Notes on a nanobody against an OmpA family protein

The target is an OmpA family protein from Sphingomonadales: MLAPLLLTGLAGCATPSLTLLPSEEGKQGAVAVLEENGVPRETVVSELNSRTSLSGRPRTKSIDPSKLSAGQRALLQALPPAPVRLTLYFREGTTRLTPESEPGLDFLKSEVKARPGAEIQVTGYTDTLGSDADNDALSQRRAEEVLAALAEQGLDRDMMSAVGRGERDLRVKTEDGIREPANRRVVVTVR
The starting design is a nanobody: QVQLVESGGRLVQTGGSLRLSCAASGDTFSIRLMGWFRQAPGKEREFVAAIIRRDGVTYYADSVAGRFTISRDNAKNTVALQMNSLKPEDTAIYYCAALVLDRGGWLNFYWGQGTQVTVSS

Co-folded model of the target and the binder:
């Protein structure tokens, strides 16, 4: 949501600023502040948990994220929940999950019920054993089997999608024609 | 990281009861599910029971449904397994497990060391 800065109360006291927070994945981003009046300038903001004043020359200061303003907290609460991702593994040569993966389906059901309007993507993968066409088909069947298992537990098929990607995104890099259990997986993403 | 410690495994008679306990320590706020698995000699590890942290909903393997009850104490970060009407087939090492959400949004399993349960005829 593009929420305009609400200027309430004191005239001339509110100044524009940028606050850089970590992503939930912990990855560091950066924002460039461009000044077009007078001499063109670029100031890069890359310090996590910082605030940069945008009035005058940009100046960055560290902040305590536990002391965000009420307006900032309201904006953060309006963001959709971060996606969660779970990897499920298969018994060799099959579309049956390993026993260790079975509780993951129960957890995914609980996660979806806690998210109004949840979207679920099920992405299937293979190792490099077999042809590309066979692996595309196998990965698609694996994704569809997980989707069917979730639907059998009562989740809405219209909110789910299943896509096979064959051997294209290996978890463990191998040459073609190599059996690798860590690549025989499904990743379920709940948004 | 999360550490899990099981306790309570012992020898019991057929038809008896036993209560297992698992204590979690470390980054316990990231735990999303706790549960129990078991492994009998010469067999694959199998699911027994799980409980969801958010709402306390429980799940059971068919082989133990109606005989075993999983429960939790979120304030103490513990989970317990009450096992009733025990059978020789329940003889196994019982493992506590937790599904933990990392900072990247990925869910990972953590395991305890296991506790031996032996059911004599």
């Amino acid at each position: 949501m593009l929420a305009p800065l609400l200027l309430t109360g004191l005239a001339g006291c509110a100044t524009p600023s940028l606050t850089l927070l970590p992503s939930e994945e912990g990855k560091q981003g950066a924002v460039a502040v461009l000044e077009e009046n007078g001499v063109p300038r670029e100031t890069v903001v890359s310090e996590l948990n910082s605030r940069t004043s945008l009035s005058g020359r940009p100046r960055t200061k560290s902040i305590d994220p536990s002391k965000l303003s009420a307006g900032q907290r309201a904006l953060l609460q309006a963001l959709p929940p971060a996606p969660v991702r779970l990897t499920l593994y298969f018994r060799e040569g099959t579309t049956r999950l390993t026993p260790e993966s079975e509780p993951g389906l129960d957890f995914l059901k609980s996660e979806v019920k806690a998210r109004p309007g949840a979207e679920i993507q099920v992405t299937g993968y293979t190792d490099t054993l077999g042809s590309d066409a066979d692996n595309d088909a196998l990965s698609q069947r694996r994704a569809e089997e997980v989707l069917a298992a979730l639907a059998e537990q009562g989740l809405d098929r219209d909110m789910m999608s299943a896509v096979g990607r064959g051997e294209r995104d290996l978890r463990v890099k191998t040459e073609d024609g190599i059996r690798e259990p860590a690549n025989r997986r499904v990743v379920v993403t709940v948004r | 990281q999360v550490q899990l410690v099981e306790s309570g495994g012992r020898l019991v008679q057929t038809g008896g009861s036993l209560r297992l306990s698992c204590a979690a320590s470390g980054d316990t706020f990231s735990i999303r599910l706790m549960g129990w698995f078991r492994q009998a000699p010469g067999k694959e590890r199998e699911f027994v029971a799980a409980i969801i942290r958010r709402d306390g909903v429980t799940y059971y393997a068919d082989s133990v449904a109606g005989r075993f009850t999983i429960s939790r104490d979120n304030a103490k970060n513990t989970v317990a397994l009450q096992m009733n009407s025990l059978k020789p087939e329940d003889t196994a090492i019982y493992y506590c497990a937790a599904l933990v959400l990392d900072r990247g949004g990925w869910l990972n399993f953590y395991w305890g060391q296991g506790t031996q349960v032996t059911v004599s005829s």
The structures and the outcomes below all come from computation; none of the binding effects has been measured in an experiment.

The first round tried lysine in place of Arg54 and glutamine in place of Gly105, counting residues straight along each chain. Arg54, in the binder's second loop (CDR2), formed a salt bridge with the target's Glu111 and lay against Ala114. Gly105, in the third loop (CDR3), shared a backbone-to-backbone hydrogen bond with the target's Arg85. Predicted affinity fell sharply, and the starting design remained the running best. The model could not settle either new residue in a trustworthy position, so the contacts do not say which edit did the harm.

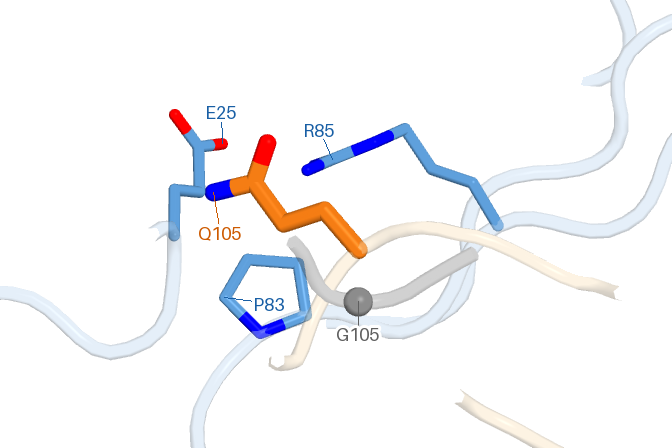
Glutamine (orange) in place of Gly105 (gray), laid onto the earlier design's pose, with the target's Glu25, Pro83 and Arg85 in blue. The close-ups each come from a single predicted structure, whose polar contacts are dashed; some don't hold up in repeat predictions, and the text doesn't count them.

The second round put lysine in place of Arg32 and arginine in place of Tyr59. Arg32, in the first loop (CDR1), lay against the target's Phe107, and Tyr59, at the far end of CDR2, rested on Asp106. The pair ranked better, and both edits were carried forward. Lys32 kept the contact with Phe107, while Arg59 stayed on Asp106 and added a salt bridge to it. A positive side chain facing an acid is a likely contributor, though the two edits were not tested apart.

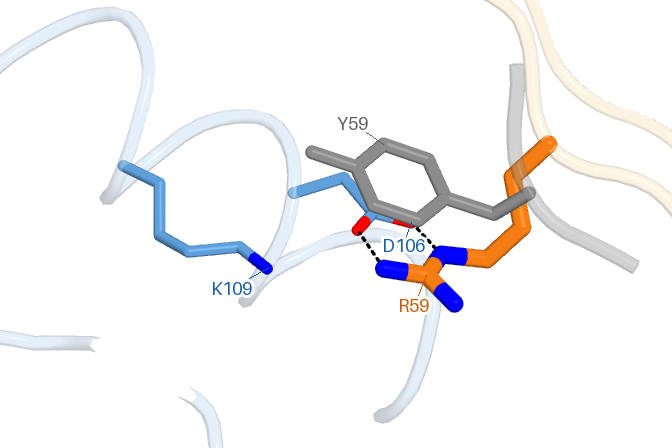
Arginine in place of Tyr59, with the target's Asp106 and Lys109.

Next came phenylalanine in place of Leu33 and leucine in place of Gly105. Leu33, in CDR1, sat against the target's Pro103; Gly105 still had its backbone bond to Arg85. By the model this version was much less likely to bind, and the running best stood. Phe33 touched Phe107 as well as Pro103, and the backbone bond at 105 survived. Leu105, however, lay along the target's Glu24, Glu25, Ala82 and Pro83, and a greasy side chain beside two acids is probably a poor match.

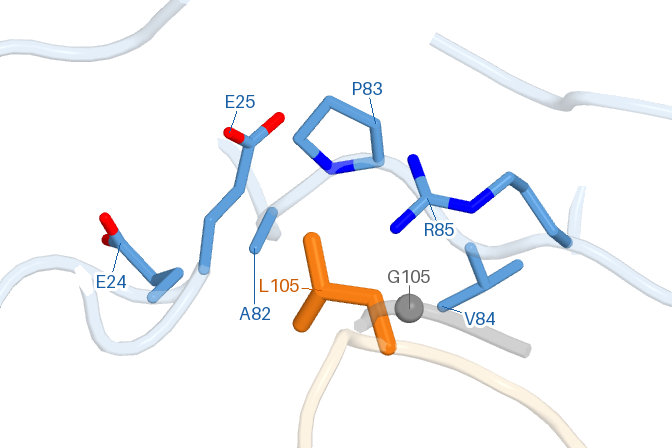
Leucine in place of Gly105, with the target's Glu24, Glu25, Ala82, Pro83, Val84 and Arg85.

The fourth round placed proline in place of both Ala50 and Asp55, in CDR2. Ala50 only grazed the target's Pro103, while Asp55 made a hydrogen bond to Ser110. The double edit was far inferior by the score and was dropped. Neither proline could be placed with any confidence. Proline stiffens the backbone, which may have disturbed the loop, but the model gives no contacts to confirm it.

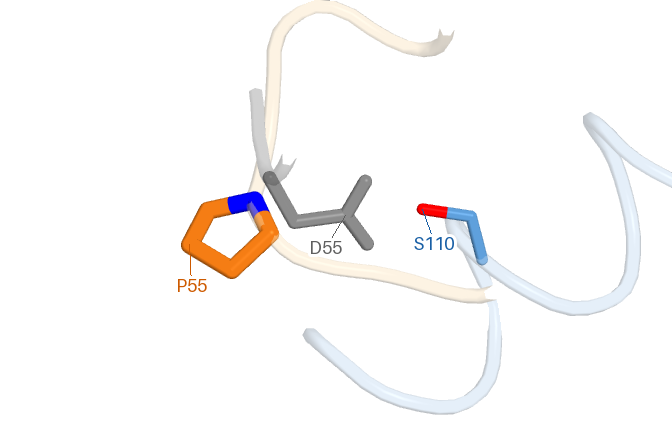
Proline in place of Asp55, with the target's Ser110.

The fifth round returned position 59 to tyrosine, in place of Arg59, and put glycine in place of Asp102. Arg59 held its salt bridge with the target's Asp106; Asp102, in CDR3, had no steady contact. Predicted affinity rose, and both edits joined the running best. Tyr59 still lay against Asp106 but without the salt bridge, and Gly102 touched nothing steadily. Phe47, in the framework, gained contact with Glu102, while Asp55 lost its bond to Ser110. These contacts do not clearly explain the gain; losing a negative charge at 102 may have mattered.

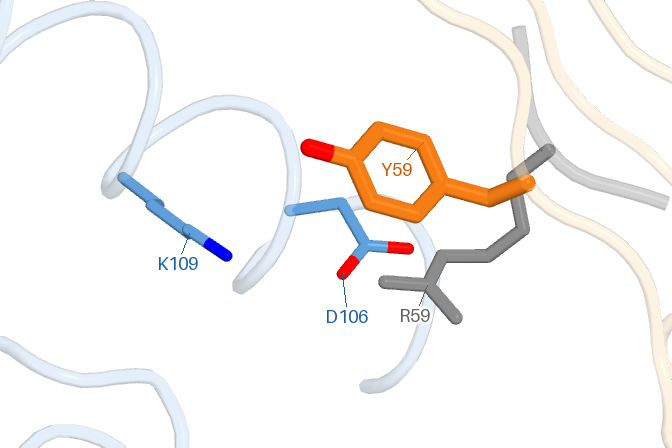
Tyrosine in place of Arg59, with the target's Asp106 and Lys109.

Four edits came together in the sixth round: threonine in place of Ala50, valine in place of Ile52, isoleucine in place of Leu101 and tyrosine in place of Trp106. Ala50 grazed Pro103 of the target, Ile52 rested on Phe107 and Ser110, Leu101 brushed Val84, and Trp106 covered Arg85 and Val187. The set ranked far worse, leaving the running best unchanged. Tyr106 held both of its predecessor's contacts, Thr50 sat more firmly on Pro103, and Ile101 merely brushed Glu24 and Val84. Val52 kept Ser110 but lost Phe107, perhaps because valine is shorter, though four edits at once allow no firm verdict.

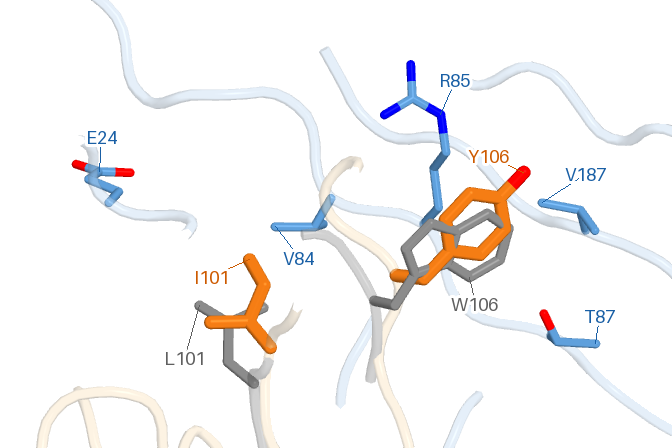
Tyrosine in place of Trp106 and isoleucine in place of Leu101, with the target's Glu24, Val84, Arg85, Thr87 and Val187.

The seventh round combined lysine in place of Tyr59, valine in place of Leu99, histidine in place of Gly104 and glutamate in place of Gly105. Tyr59 lay on the target's Asp106 and Leu99 on Phe107, while both glycines made backbone hydrogen bonds with Arg85. Predicted affinity decreased by a wide margin, and nothing was kept. No new residue had a dependable position. Leu105 had earlier lain beside Glu24 and Glu25, so a glutamate there may meet like charge, but that is only a guess.

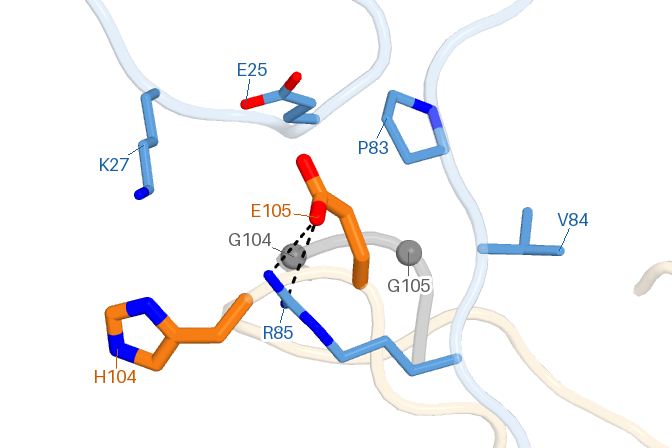
Glutamate in place of Gly105 and histidine in place of Gly104, with the target's Glu25, Lys27, Pro83, Val84 and Arg85.

In the eighth round, valine stood in place of Asp55 and lysine in place of Gly104. Asp55 now just skimmed the target's Ser110, and Gly104 kept its backbone bond to Arg85. The result was much less likely to bind, by the model, and the running best held. Again neither new side chain settled anywhere reliable, so the cause stays open.

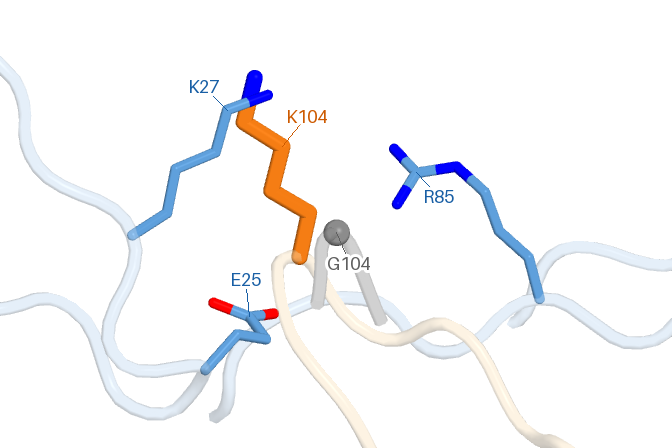
Lysine in place of Gly104, laid onto the earlier design's pose, with the target's Glu25, Lys27 and Arg85.

The ninth round made four edits: threonine in place of Asp55, serine in place of Val57, arginine in place of Tyr59 and tryptophan in place of Phe109. Asp55 skimmed Ser110, Val57 had no steady contact, Tyr59 lay on Asp106, and Phe109, in CDR3, sat against the target's Glu100 and Pro103. This version was superior by the score, and all four edits were carried forward. Trp109 kept both of the old contacts, and neither Thr55 nor Ser57 held the target. Arg59 formed salt bridges with both Glu102 and Asp106, despite lying near the like-charged Lys109. That charge pairing probably helped, although Arg54 lost its salt bridge with Glu111 and the edits were not separated.

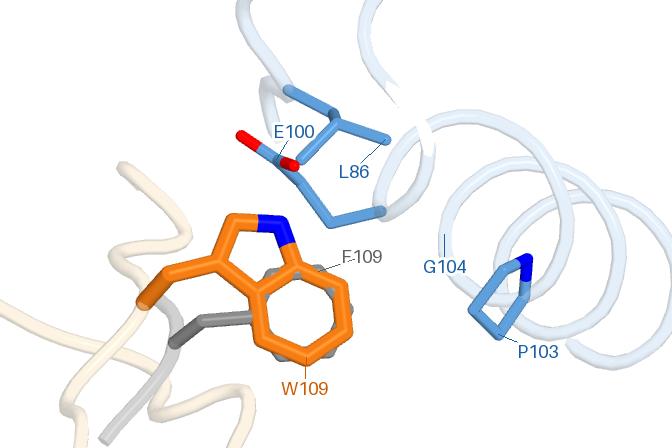
Tryptophan in place of Phe109, with the target's Leu86, Glu100, Pro103 and Gly104.

The tenth round tried tryptophan in place of Leu33, leucine in place of Gly102, asparagine in place of Gly104 and phenylalanine in place of Leu107. Leu33 sat on the target's Pro103, Gly102 brushed Glu25, and Gly104 bonded through its backbone to Arg85. Leu107 lay among Val84, Arg85, Leu86 and Phe107, with its own backbone bond to Arg85. The set ranked far worse and was set aside. Trp33 reached Phe107 as well as Pro103, Leu102 held nothing, and Phe107 of the binder kept its backbone bond but no longer covered Arg85. Asn104 only brushed Glu25 and Arg85; its lost hydrogen bond may be part of the cost.

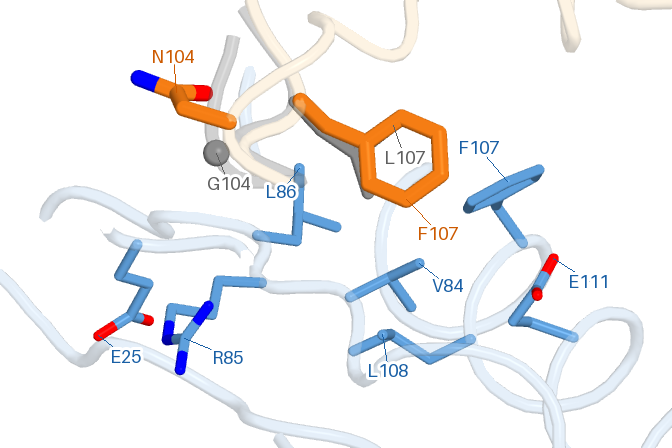
Phenylalanine in place of Leu107 and asparagine in place of Gly104, with the target's Glu25, Val84, Arg85, Leu86, Phe107, Leu108 and Glu111.

The eleventh round had threonine in place of Leu33 and histidine in place of Gly104. Leu33 rested on Pro103, and Gly104 bonded to Arg85. Predicted affinity was essentially unchanged, so the running best was retained. Thr33 only grazed the target's Phe107, but His104 kept the bond to Arg85. That bond belongs to the backbone, which may be why a new side chain was tolerated.

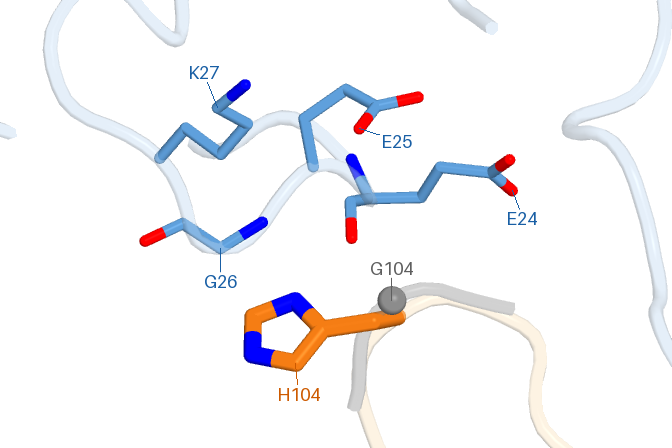
Histidine in place of Gly104, with the target's Glu24, Glu25, Gly26 and Lys27.

The twelfth round set tyrosine in place of Leu33 and phenylalanine in place of Gly104, the same two positions with the same starting contacts. The pair was inferior by the score and was not adopted. Tyr33 touched Pro103 and Phe107, and Phe104 kept the backbone bond while lying on the target's Glu25 and Gly26. Elsewhere, Ile52 let go of Phe107. An aromatic ring beside charged Glu25 is perhaps an awkward fit.

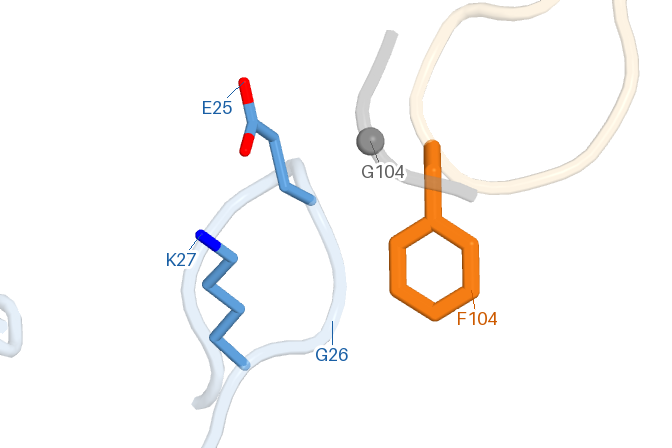
Phenylalanine in place of Gly104, with the target's Glu25, Gly26 and Lys27.

The thirteenth round joined tryptophan in place of Arg54, tyrosine in place of Arg59, serine in place of Gly102 and phenylalanine in place of Leu107. Arg54 made a side-chain hydrogen bond to the backbone of Ser110, Arg59 had its salt bridges with Glu102 and Asp106, Gly102 brushed Glu25, and Leu107 lay among Val84, Arg85, Leu86 and Phe107. Predicted affinity dropped steeply, and the running best stayed. Trp54 and Ser102 found no steady partner, Tyr59 touched only Asp106, and the new phenylalanine gave up Arg85 for Glu111. Removing two positive charges from an acidic patch likely hurt.

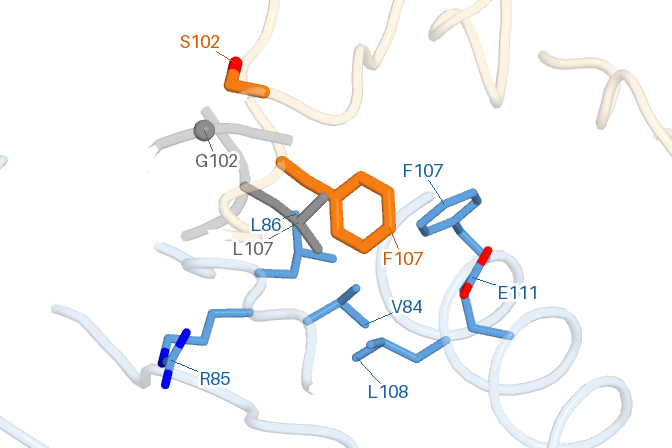
Phenylalanine in place of Leu107 and serine in place of Gly102, with the target's Val84, Arg85, Leu86, Phe107, Leu108 and Glu111.

The fourteenth round placed valine in place of Ile52 and tyrosine in place of Arg103. Ile52 lay on the target's Phe107, while Arg103, in CDR3, sat near Lys27, a like charge. The pair ranked worse and was left behind. Val52 held on to Phe107, and Tyr103 covered Lys27, but Phe37, Phe47 and Trp109 each lost a contact with the target. Valine's smaller bulk may fill the site less well.

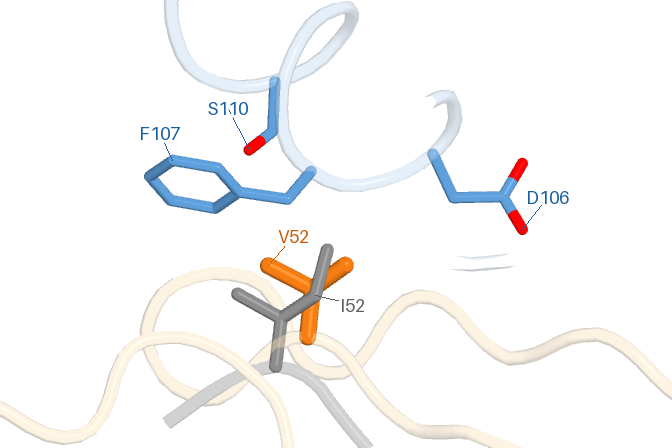
Valine in place of Ile52, with the target's Asp106, Phe107 and Ser110.

The fifteenth round used tyrosine in place of Leu99 and glutamate in place of Arg103. Leu99 lay on Phe107, and Arg103 was still close to Lys27. This version was far less likely to bind, by the model, and was rejected. Glu103 did form a salt bridge with Lys27, yet Tyr99 left Phe107 for Leu86 and Gly104, and Glu44 lost its salt bridge with the target's Arg91. Trading a greasy contact for a more polar side chain may have cost more than the new charge pair gave.

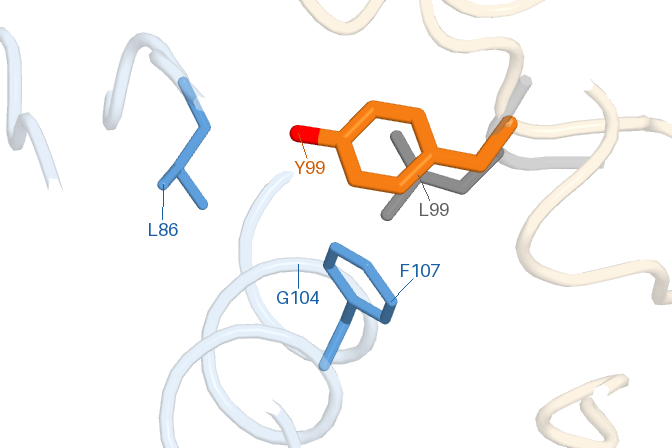
Tyrosine in place of Leu99, with the target's Leu86, Gly104 and Phe107.

The overall best is therefore the design from the ninth round, which ranked far better than the start. It carries Lys32, Thr55, Ser57, Arg59, Gly102 and Trp109.

The final design: QVQLVESGGRLVQTGGSLRLSCAASGDTFSIKLMGWFRQAPGKEREFVAAIIRRTGSTRYADSVAGRFTISRDNAKNTVALQMNSLKPEDTAIYYCAALVLGRGGWLNWYWGQGTQVTVSS

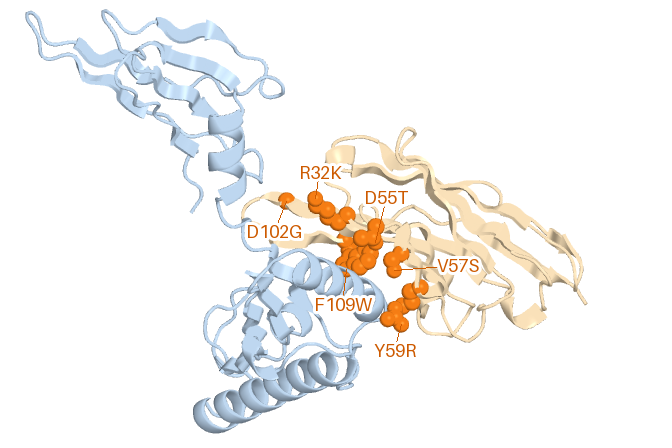
The whole final complex, with the target in pale blue, the binder in pale orange and the side chains that differ from the start as orange spheres.

What do the predictions favor against this target? First, greasy side chains around Phe107 and Pro103: Ile52, Leu99 and Leu107 on the former, Leu33, Phe47 and Trp109 on the latter. Replacements at 52, 99 and 107 appeared only in losing sets, while position 33 looks more forgiving, since threonine there came with no real change. Second, positive charge facing Glu102 and Asp106. Arginine at 59 arrived with two gains, though tyrosine came with one as well, so the preference is not absolute. On the framework side, Glu44 answers the target's Arg91 and Arg96. Third, a CDR3 backbone free to bond with Arg85. Every side chain added at 105 came with a large loss, always alongside other edits, so glycine is the safer choice; at 104, histidine was tolerated once, but bulkier or charged choices were not. Avoid proline at 50 and 55, and do not count on a new partner for Lys27 to make up for contacts lost elsewhere.